# Varying a nanobody against a bacterial tyrosine phosphatase domain

The target is a tyrosine-specific protein phosphatase domain-containing protein from the Terrabacteria group, and this sequence may represent just one domain.

Target: MKISWIEPDLLAASGIPLDAKDMHSLYQQGIRVLLSLTEQPLFTQREITPALLTDLDMAYFHVPVPDQHPPTSDQAHAISQIVAQATAKKRPLLIHCHAGVGRTGTILHLYYLERGYTFEEAKAQIRRTRVQCILLSEEQLAFVRGFEK

Starting nanobody: QVQLQESGGGLVAAGGSLRLSCAASGNDFKYYTMGWYRQAPGKERELVASITSGGSTDYADSVKGRFTISRDNAKNTVYLAMASLKPEDTAVYYCAADALTAAARGLLTEGTVLYWGQGTQVTVSS

Backbone model:
């Protein structure tokens, strides 16, 4: 499956993996940690099971964010910790939602703001790596703007 | 999304036993790693015990051999059986659901807790 490297060999973004073939493709591309932002876990996908993730030695985190909504503050904190730990252990992380656009784009904006980027710098950086990662709703925009200092 | 409610706390004499329960709402309970944390007055919250979706357990050194974590996915419930209680076990005990749903080496952290319970007081008298 196709992924966008946001930070080479550290952080990637995509739409939802569809089946076991996609999971093997992610493994071959170097992904070792998954973060799903979808309302349901990946285990509703064909042939994606806890056993498959164990066989691939792939950590899986699920933080259900309603479509076109921002995370809650608690969810954003948990996501920040997942990203920090995957980065610290040098295990490449994939963040995805359904299309890899709005919810994923929201999280990527927060990622760069937390690292001292302004909103416009974060937007520009994301455009260079995955142009479709945008803020799809006013609630997502307001959340990201409220995060900016 | 997931709400967690602890019960079973109370006052117990040293050497006694208690069993904590945590009822969870939501159909995704079976996929989460569940944990019990505790916070004594003036101390930081610490992990006491955890149990993965697959049933693998981990314990703080201070409770190994005395506490047992278990889960019943059909009832959306996690338990902490506490035996040989000591005054230093006195704390508020919190149920927690971790965003981690499939285990991998070297990535378990307390900072990834997604949902916290309200807490239940355990007091162990000397």
């Amino acid at each position: 499956m196709k992924i966008s490297w946001i930070e080479p060999d550290l952080l990637a973004a995509s739409g939802i993996p569809l089946d076991a073939k996609d999971m093997h493709s992610l493994y071959q591309q170097g992904i070792r940690v998954l973060l799903s932002l979808t309302e349901q876990p990946l285990f509703t996908q064909r042939e994606i099971t806890p056993a498959l993730l164990t066989d691939l030695d792939m950590a899986y985190f699920h933080v259900p964010v309603p479509d076109q909504h921002p995370p809650t503050s608690d969810q954003a904190h948990a996501i920040s910790q997942i990203v920090a730990q995957a980065t610290a252990k040098k295990r490449p992380l994939l963040i995805h939602c359904h299309a890899g656009v709005g919810r994923t784009g929201t999280i990527l904006h927060l990622y760069y703001l937390e690292r001292g980027y302004t909103f416009e710098e974060a937007k520009a950086q994301i455009r260079r790596t995955r142009v479709q990662c945008i803020l799809l709703s006013e609630e997502q925009l307001a959340f990201v703007r409220g995060f900016e200092k | 999304q997931v709400q967690l409610q602890e019960s079973g706390g109370g006052l117990v004499a040293a050497g006694g036993s208690l069993r904590l329960s945590c009822a969870a709402s939501g159909n995704d309970f079976k996929y989460y790693t569940m944990g019990w944390y505790r916070q004594a007055p003036g101390k930081e919250r610490e992990l006491v015990a955890s149990i993965t979706s697959g049933g693998s357990t981990d314990y703080a050194d201070s409770v190994k051999g005395r506490f047992t974590i278990s889960r019943d996915n059909a009832k959306n419930t996690v338990y902490l059986a506490m035996a040989s209680l000591k005054p230093e076990d006195t704390a508020v005990y919190y149920c927690a659901a971790d965003a981690l749903t499939a285990a991998a080496r070297g990535l378990l952290t307390e900072g990834t807790v997604l949902y916290w319970g309200q807490g239940t007081q355990v007091t162990v008298s000397s």

The site centres on the target strand from A59 to V63, flanked by P41, F43 and L53 on one side and the helix bearing Q81 on the other. The nanobody's CDR3 runs along this strand, with A99 hydrogen-bonded backbone to backbone with target H62, and T101 and A102 with target Y60. In CDR1, Y31 rests against target P41 and F43. Numbering is sequential along each chain and follows no antibody scheme.

All structures and binding outcomes here are computed, not measured. Each variant is built from and compared with the reference, the best design up to that point.

## A103->Q and L107->W

Binder A103 only grazes target M58, and L107 brushes target A59, F61, Q85 and K89. With both changed, the nanobody is a better predicted binder and becomes the reference.

W107 lies against target V33, A59, F61, Q85, A86, K89 and R91, and its backbone hydrogen-bonds to Q85. Q103 makes no steady contact. The broad indole probably fills a largely hydrophobic patch between strand and helix, though neither change is tested alone.

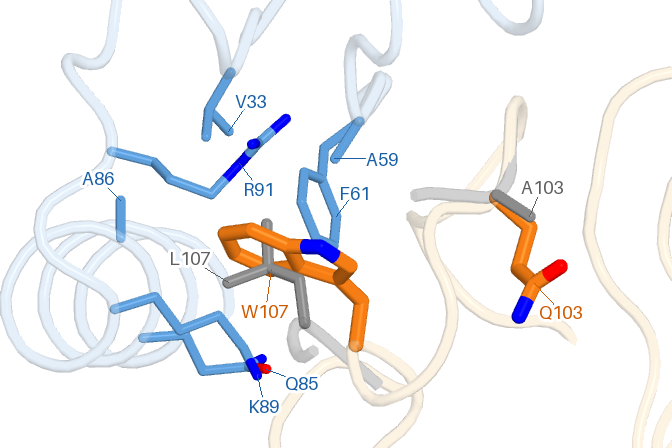
L107->W and A103->Q near target V33, F61 and Q85, with old side chains gray, new ones orange and target residues blue. Each close-up shows one of several predicted models, with close polar atoms joined by dashes; the text counts only contacts that most of the models share.

## Y32->W, G111->Y and T112->S

Binder Y32 lightly touches target H62 and P64, G111 skims target H77, A78 and Q81, and T112 sits against target F61 and Q81. This variant is predicted to bind much worse.

No reliable pose emerges, so contacts cannot explain the loss. Crowding by the larger rings is one possibility.

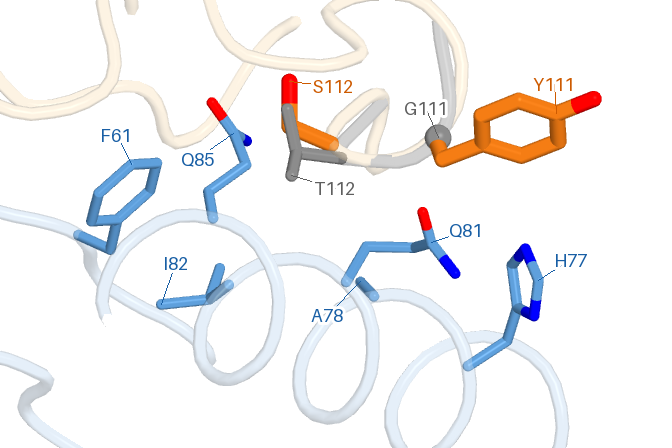
G111->Y and T112->S, with the variant overlaid on the reference pose near target F61, A78 and Q81.

## T101->V, L108->D and T109->L

Binder T101 rests on target Y60 and bonds to its backbone through both main chain and hydroxyl. Binder L108 has no steady partner, and T109 grazes target Q85. The modelled interaction gets much stronger, and these changes join the reference.

V101 gives up the hydroxyl bond, keeps the backbone pairing and now meets target F43 as well as Y60. D108's backbone bonds to target Q85, while L109 has no lasting contact. Binder W107 loses its Q85 bond and R91 contact, and A102 leaves target L53. A methyl in place of a hydroxyl plausibly suits the aromatic surroundings, but the gain belongs to the changes together.

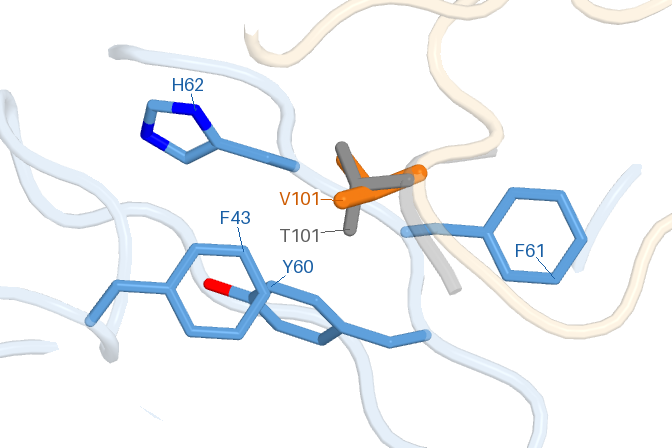
T101->V beside target F43, Y60, F61 and H62.

## A99->G, V101->F and W107->L

Binder A99 pairs with target H62, V101 contacts target F43 and Y60, and W107 covers the patch around target V33 and F61. The result is a far poorer predicted binder.

The pose shifts. G99 and F101 keep their backbone bonds, and F101 also reaches target H62, but L107 has no steady contact. Binder Q103, which in the reference lies against target M58 and A59, pulls away, and G106 loses its backbone bond to target K89. Removing the indole may unseat this stretch of the loop.

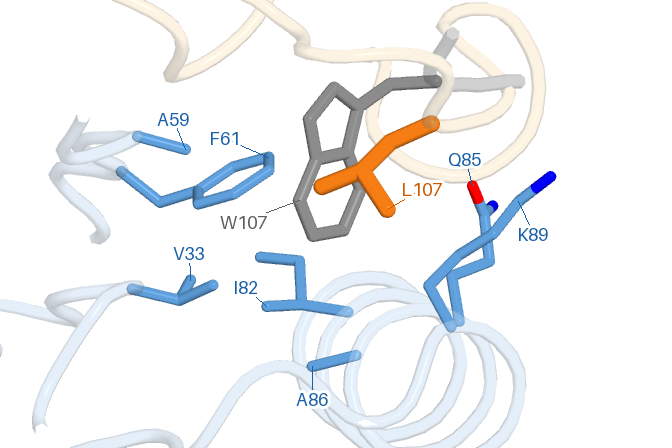
W107->L near target V33, F61, Q85 and K89.

## D28->S, A102->L and W107->L

Binder D28 brushes target E39, Q40 and P41, A102 pairs with target Y60, and W107 spans strand and helix. Predicted binding is much worse.

S28 merely grazes target Q40. L102 keeps its pairing and gains target F43, P50 and L53, but L107 reaches only R91. Binder A104 settles against target D57 to A59, while Q103 and G106 lose their contacts. The added hydrophobic contact apparently cannot offset the vacated tryptophan patch.

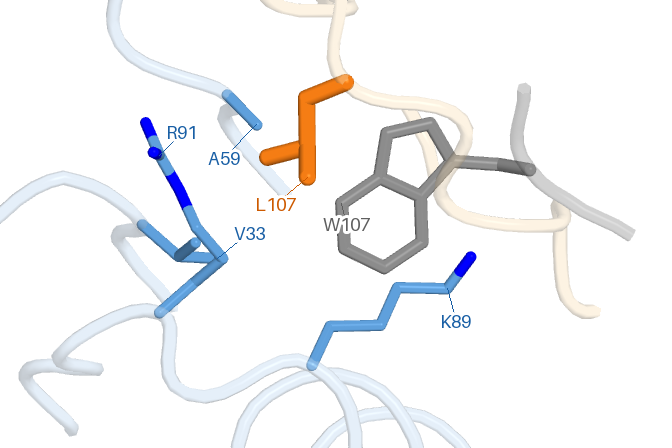
W107->L near target V33, A59, K89 and R91, with the old binder overlaid on the new pose.

## Y32->K, G106->Y and V113->L

Binder Y32 skims target H62 and P64, G106 bonds through its backbone to target K89, and V113 grazes target A78. The modelled interaction gets much weaker.

K32 and L113 remain marginal contacts. Y106 leans on target R91, and the K89 bond is gone. Glycine may allow a backbone shape that larger residues resist.

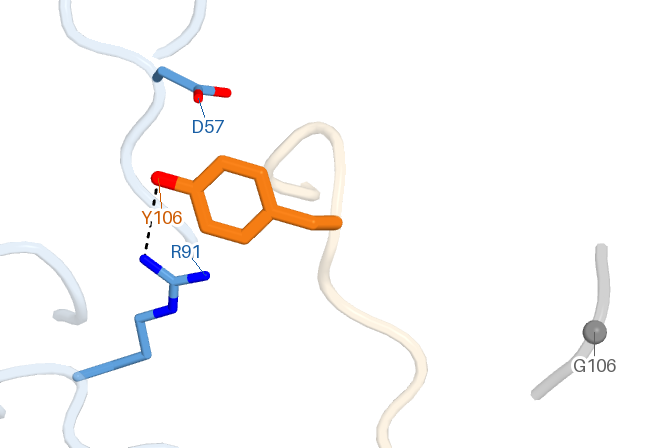
G106->Y near target D57 and R91, with the old binder overlaid on the new pose.

## L100->V, G106->Y and D108->L

Binder L100 lies against target F61, while the backbones of G106 and D108 bond to target K89 and Q85 respectively. This combination is predicted to bind far worse.

V100 still meets F61, but Y106 only brushes target D57, and L108 only K89. Both bonds to the helix disappear, which probably loosens the loop.

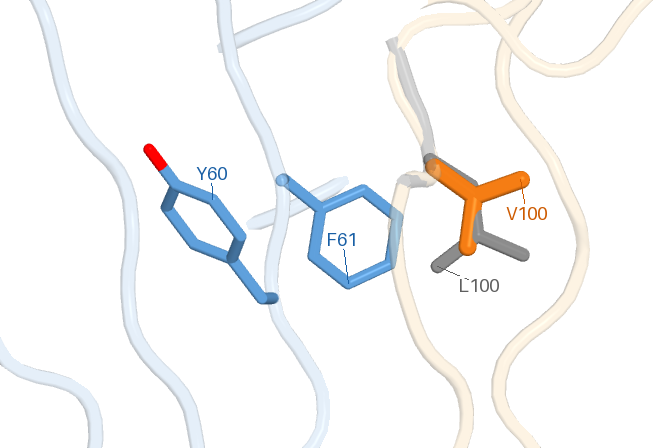
L100->V beside target Y60 and F61.

## A99->G and W107->L

Binder A99 pairs with target H62, and W107 occupies the patch by target V33, F61 and A86. Changing them gives a much poorer predicted binder.

G99 preserves the pairing, while L107 touches only target R91. Binder L109 moves onto target V33 and F61, but the G106 and D108 bonds vanish. The missing indole is the likelier cause, although glycine's flexibility could contribute.

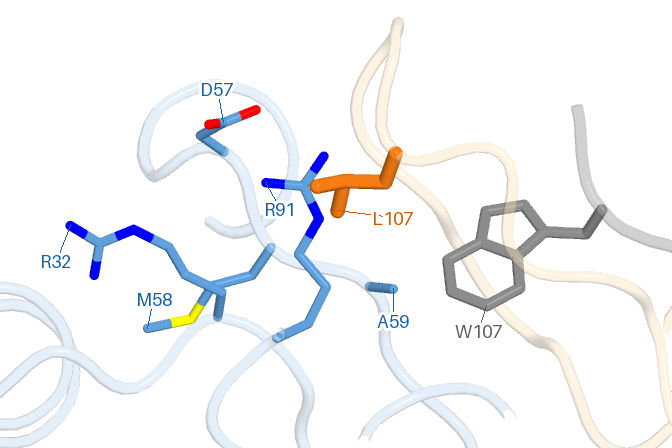
W107->L near target A59 and R91, with the old binder overlaid on the new pose.

## Y32->D and Q103->W

Binder Y32 lightly contacts target H62 and P64, and Q103 rests against target M58 and A59. The modelled interaction weakens sharply.

The pose is too uncertain to show whether the new charge or the new bulk is responsible.

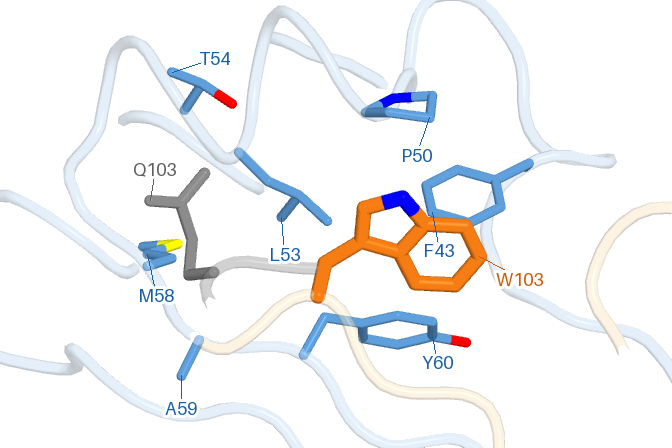
Q103->W near target L53, M58, A59 and Y60.

## V101->T and L114->N

Binder V101 sits against target F43 and Y60, and L114 against target V63 and Q75. The variant is predicted to bind considerably worse.

It has no dependable pose. Both changes put polar groups at hydrophobic contacts, a plausible cost, though threonine at 101 supports a pose in the starting design.

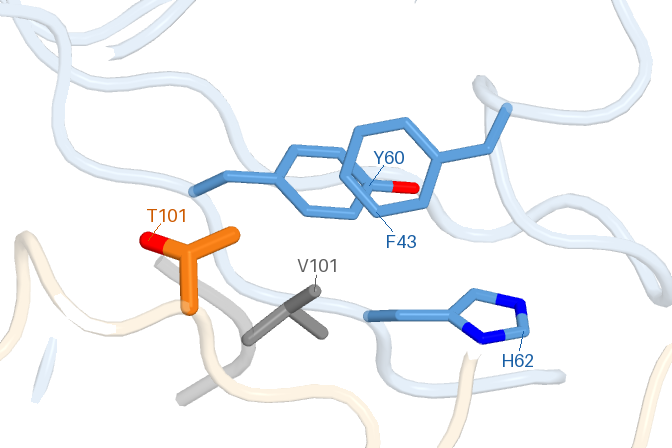
V101->T beside target F43, Y60 and H62.

## A99->W, G111->Q and T112->M

Binder A99 pairs with the backbone of target H62, G111 skims target H77, A78 and Q81, and T112 contacts Q81. The nanobody becomes a far poorer predicted binder.

Q111 meets target Q81, and M112 spreads over F61, Q81, I82 and Q85. W99 touches H62 but loses the backbone bond, suggesting that strand pairing matters more than added side-chain contact.

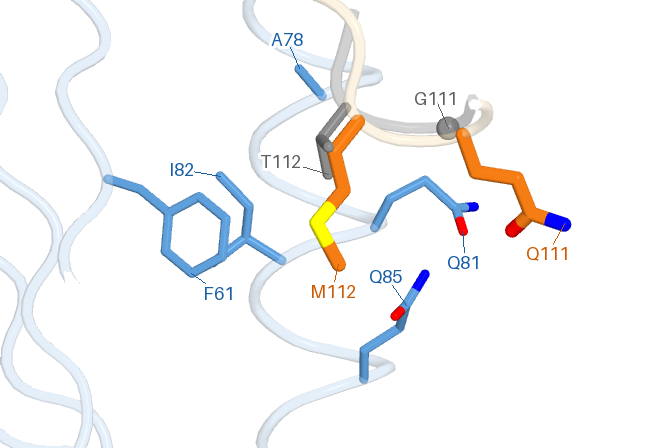
T112->M and G111->Q near target F61, Q81, I82 and Q85.

## V101->L, W107->T and L114->F

Binder V101 contacts target F43 and Y60, W107 the patch around target V33, and L114 target V63 and Q75. Predicted binding gets far worse.

No trustworthy pose is found. Threonine is probably too small to replace the indole, but the other changes could also matter.

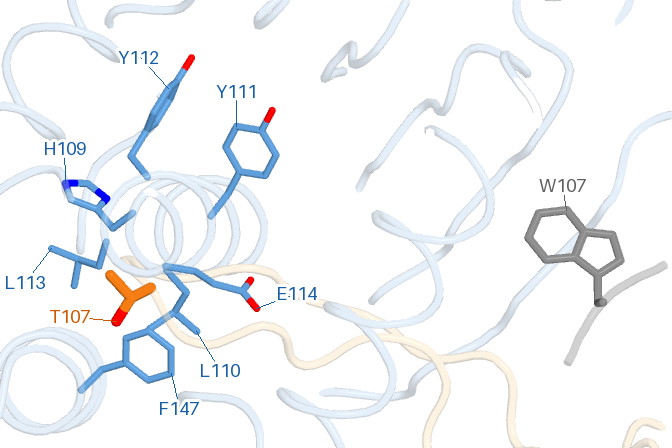
W107->T, with the variant overlaid on the reference pose and target H109 to E114 and F147 drawn.

## L100->Y, G111->S and T112->Y

Binder L100 rests on target F61, G111 brushes the helix around target A78, and T112 meets target Q81. Together the changes make the modelled interaction much weaker.

Y100 contacts target Y60 and F61, and S111 contacts Q81. Y112 lies against F61, Q81, I82 and Q85 and hydrogen-bonds to Q85. These richer contacts do not explain the decline.

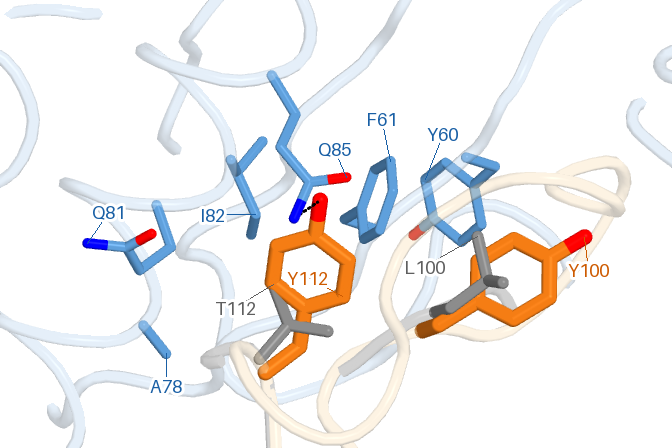
T112->Y and L100->Y near target Y60, F61, Q81 and Q85.

## G106->L and G111->L

Binder G106 bonds to target K89, and G111 grazes target H77, A78 and Q81. This variant is predicted to bind worse.

Neither leucine finds a steady partner. The K89 bond is lost and binder Q103 leaves target M58, although V101 gains target H62. The glycines may serve mainly to shape the loop.

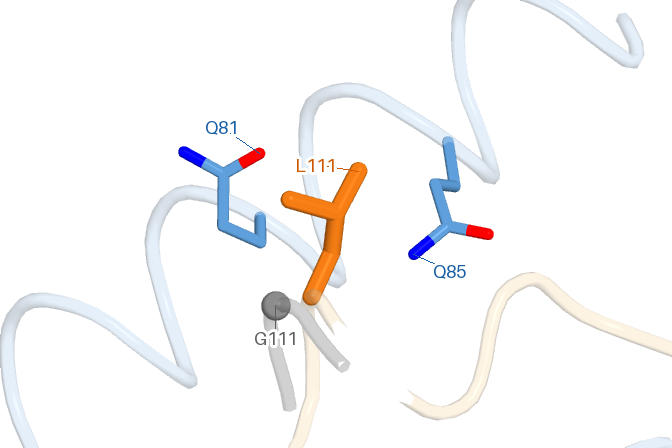
G111->L near target Q81 and Q85.

## A99->G, W107->L and D108->I

Binder A99 pairs with target H62, W107 lies between strand and helix, and D108's backbone bonds to target Q85. The outcome is a much poorer predicted binder.

G99 keeps its bond, L107 reaches only target K89 and R91, and I108 just brushes K89. Binder A104 and R105 gain target D57, but Q103, G106 and position 108 lose their holds. Again the loop seems to rearrange without its tryptophan.

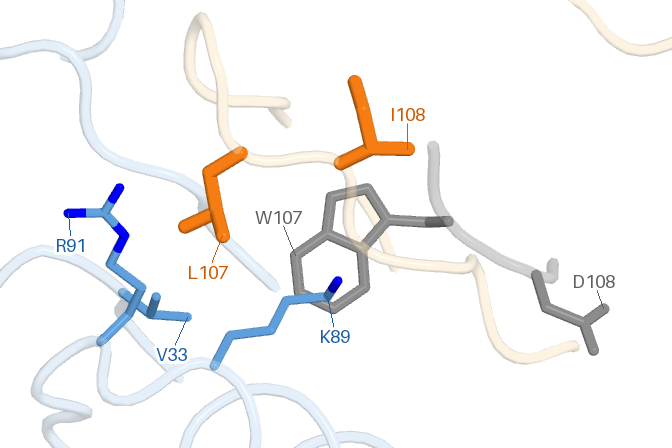
W107->L and D108->I near target V33, K89 and R91, with the old binder overlaid on the new pose.

## A99->W and V101->Y

Binder A99 and V101 pair with the backbones of target H62 and Y60, and V101 also touches target F43. The modelled interaction gets far weaker.

W99 contacts target F61, V63, A78 and I82, and Y101 stays against F43 and Y60. Yet the backbone bonds from binder positions 99, 101 and 102 all disappear. The large rings probably push the loop off the strand.

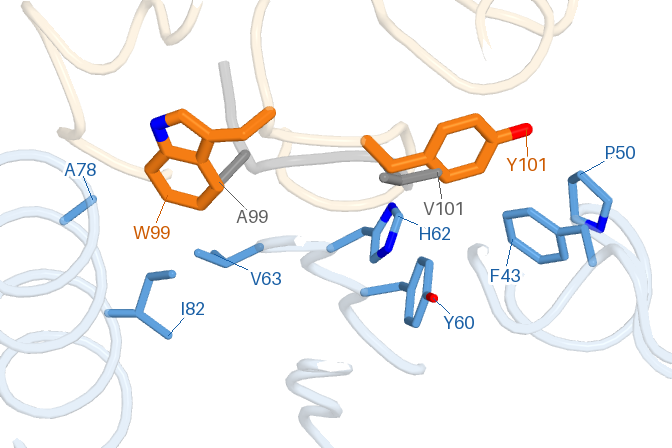
A99->W and V101->Y near target F43, Y60, H62, V63 and I82.

## What this target wants from a binder

The best design carries T101->V, A103->Q, L107->W, L108->D and T109->L. It is predicted to bind far better than the starting nanobody, with a confidently modelled interface.

Final nanobody: QVQLQESGGGLVAAGGSLRLSCAASGNDFKYYTMGWYRQAPGKERELVASITSGGSTDYADSVKGRFTISRDNAKNTVYLAMASLKPEDTAVYYCAADALVAQARGWDLEGTVLYWGQGTQVTVSS

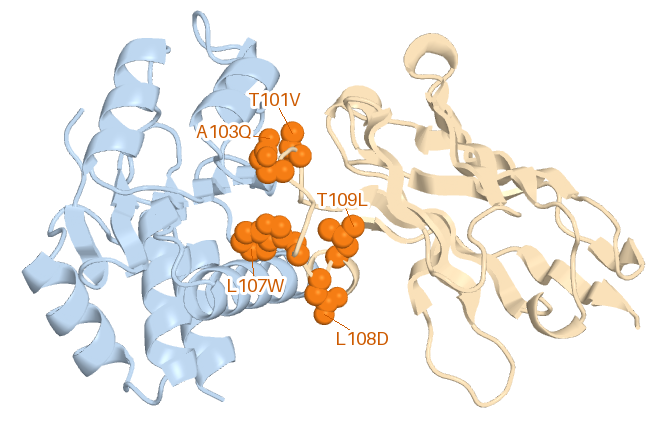
The whole final complex, with the target pale blue, the binder pale orange and side chains that differ from the start as orange spheres.

The predictions favor a CDR3 whose backbone pairs with target Y60 and H62, using compact residues: A99, V101 and A102. Valine also offers a nonpolar surface to target F43 and Y60. They favor tryptophan at binder position 107, covering target V33, A59, F61, Q85, A86 and K89, with the backbones of G106 and D108 bonded to the helix.

Supporting contacts come from binder Y31 on target P41 and F43, L100 on F61, Q103 on M58 and A59, T112 on Q81, and L114 on V63 and Q75.

The predictions disfavor shrinking binder W107, placing large rings at 99 or 101, and replacing G106 or G111. Extra contacts do not rescue variants that lose the strand pairing or the tryptophan. Since every variant combines changes, these preferences for single positions remain inferences.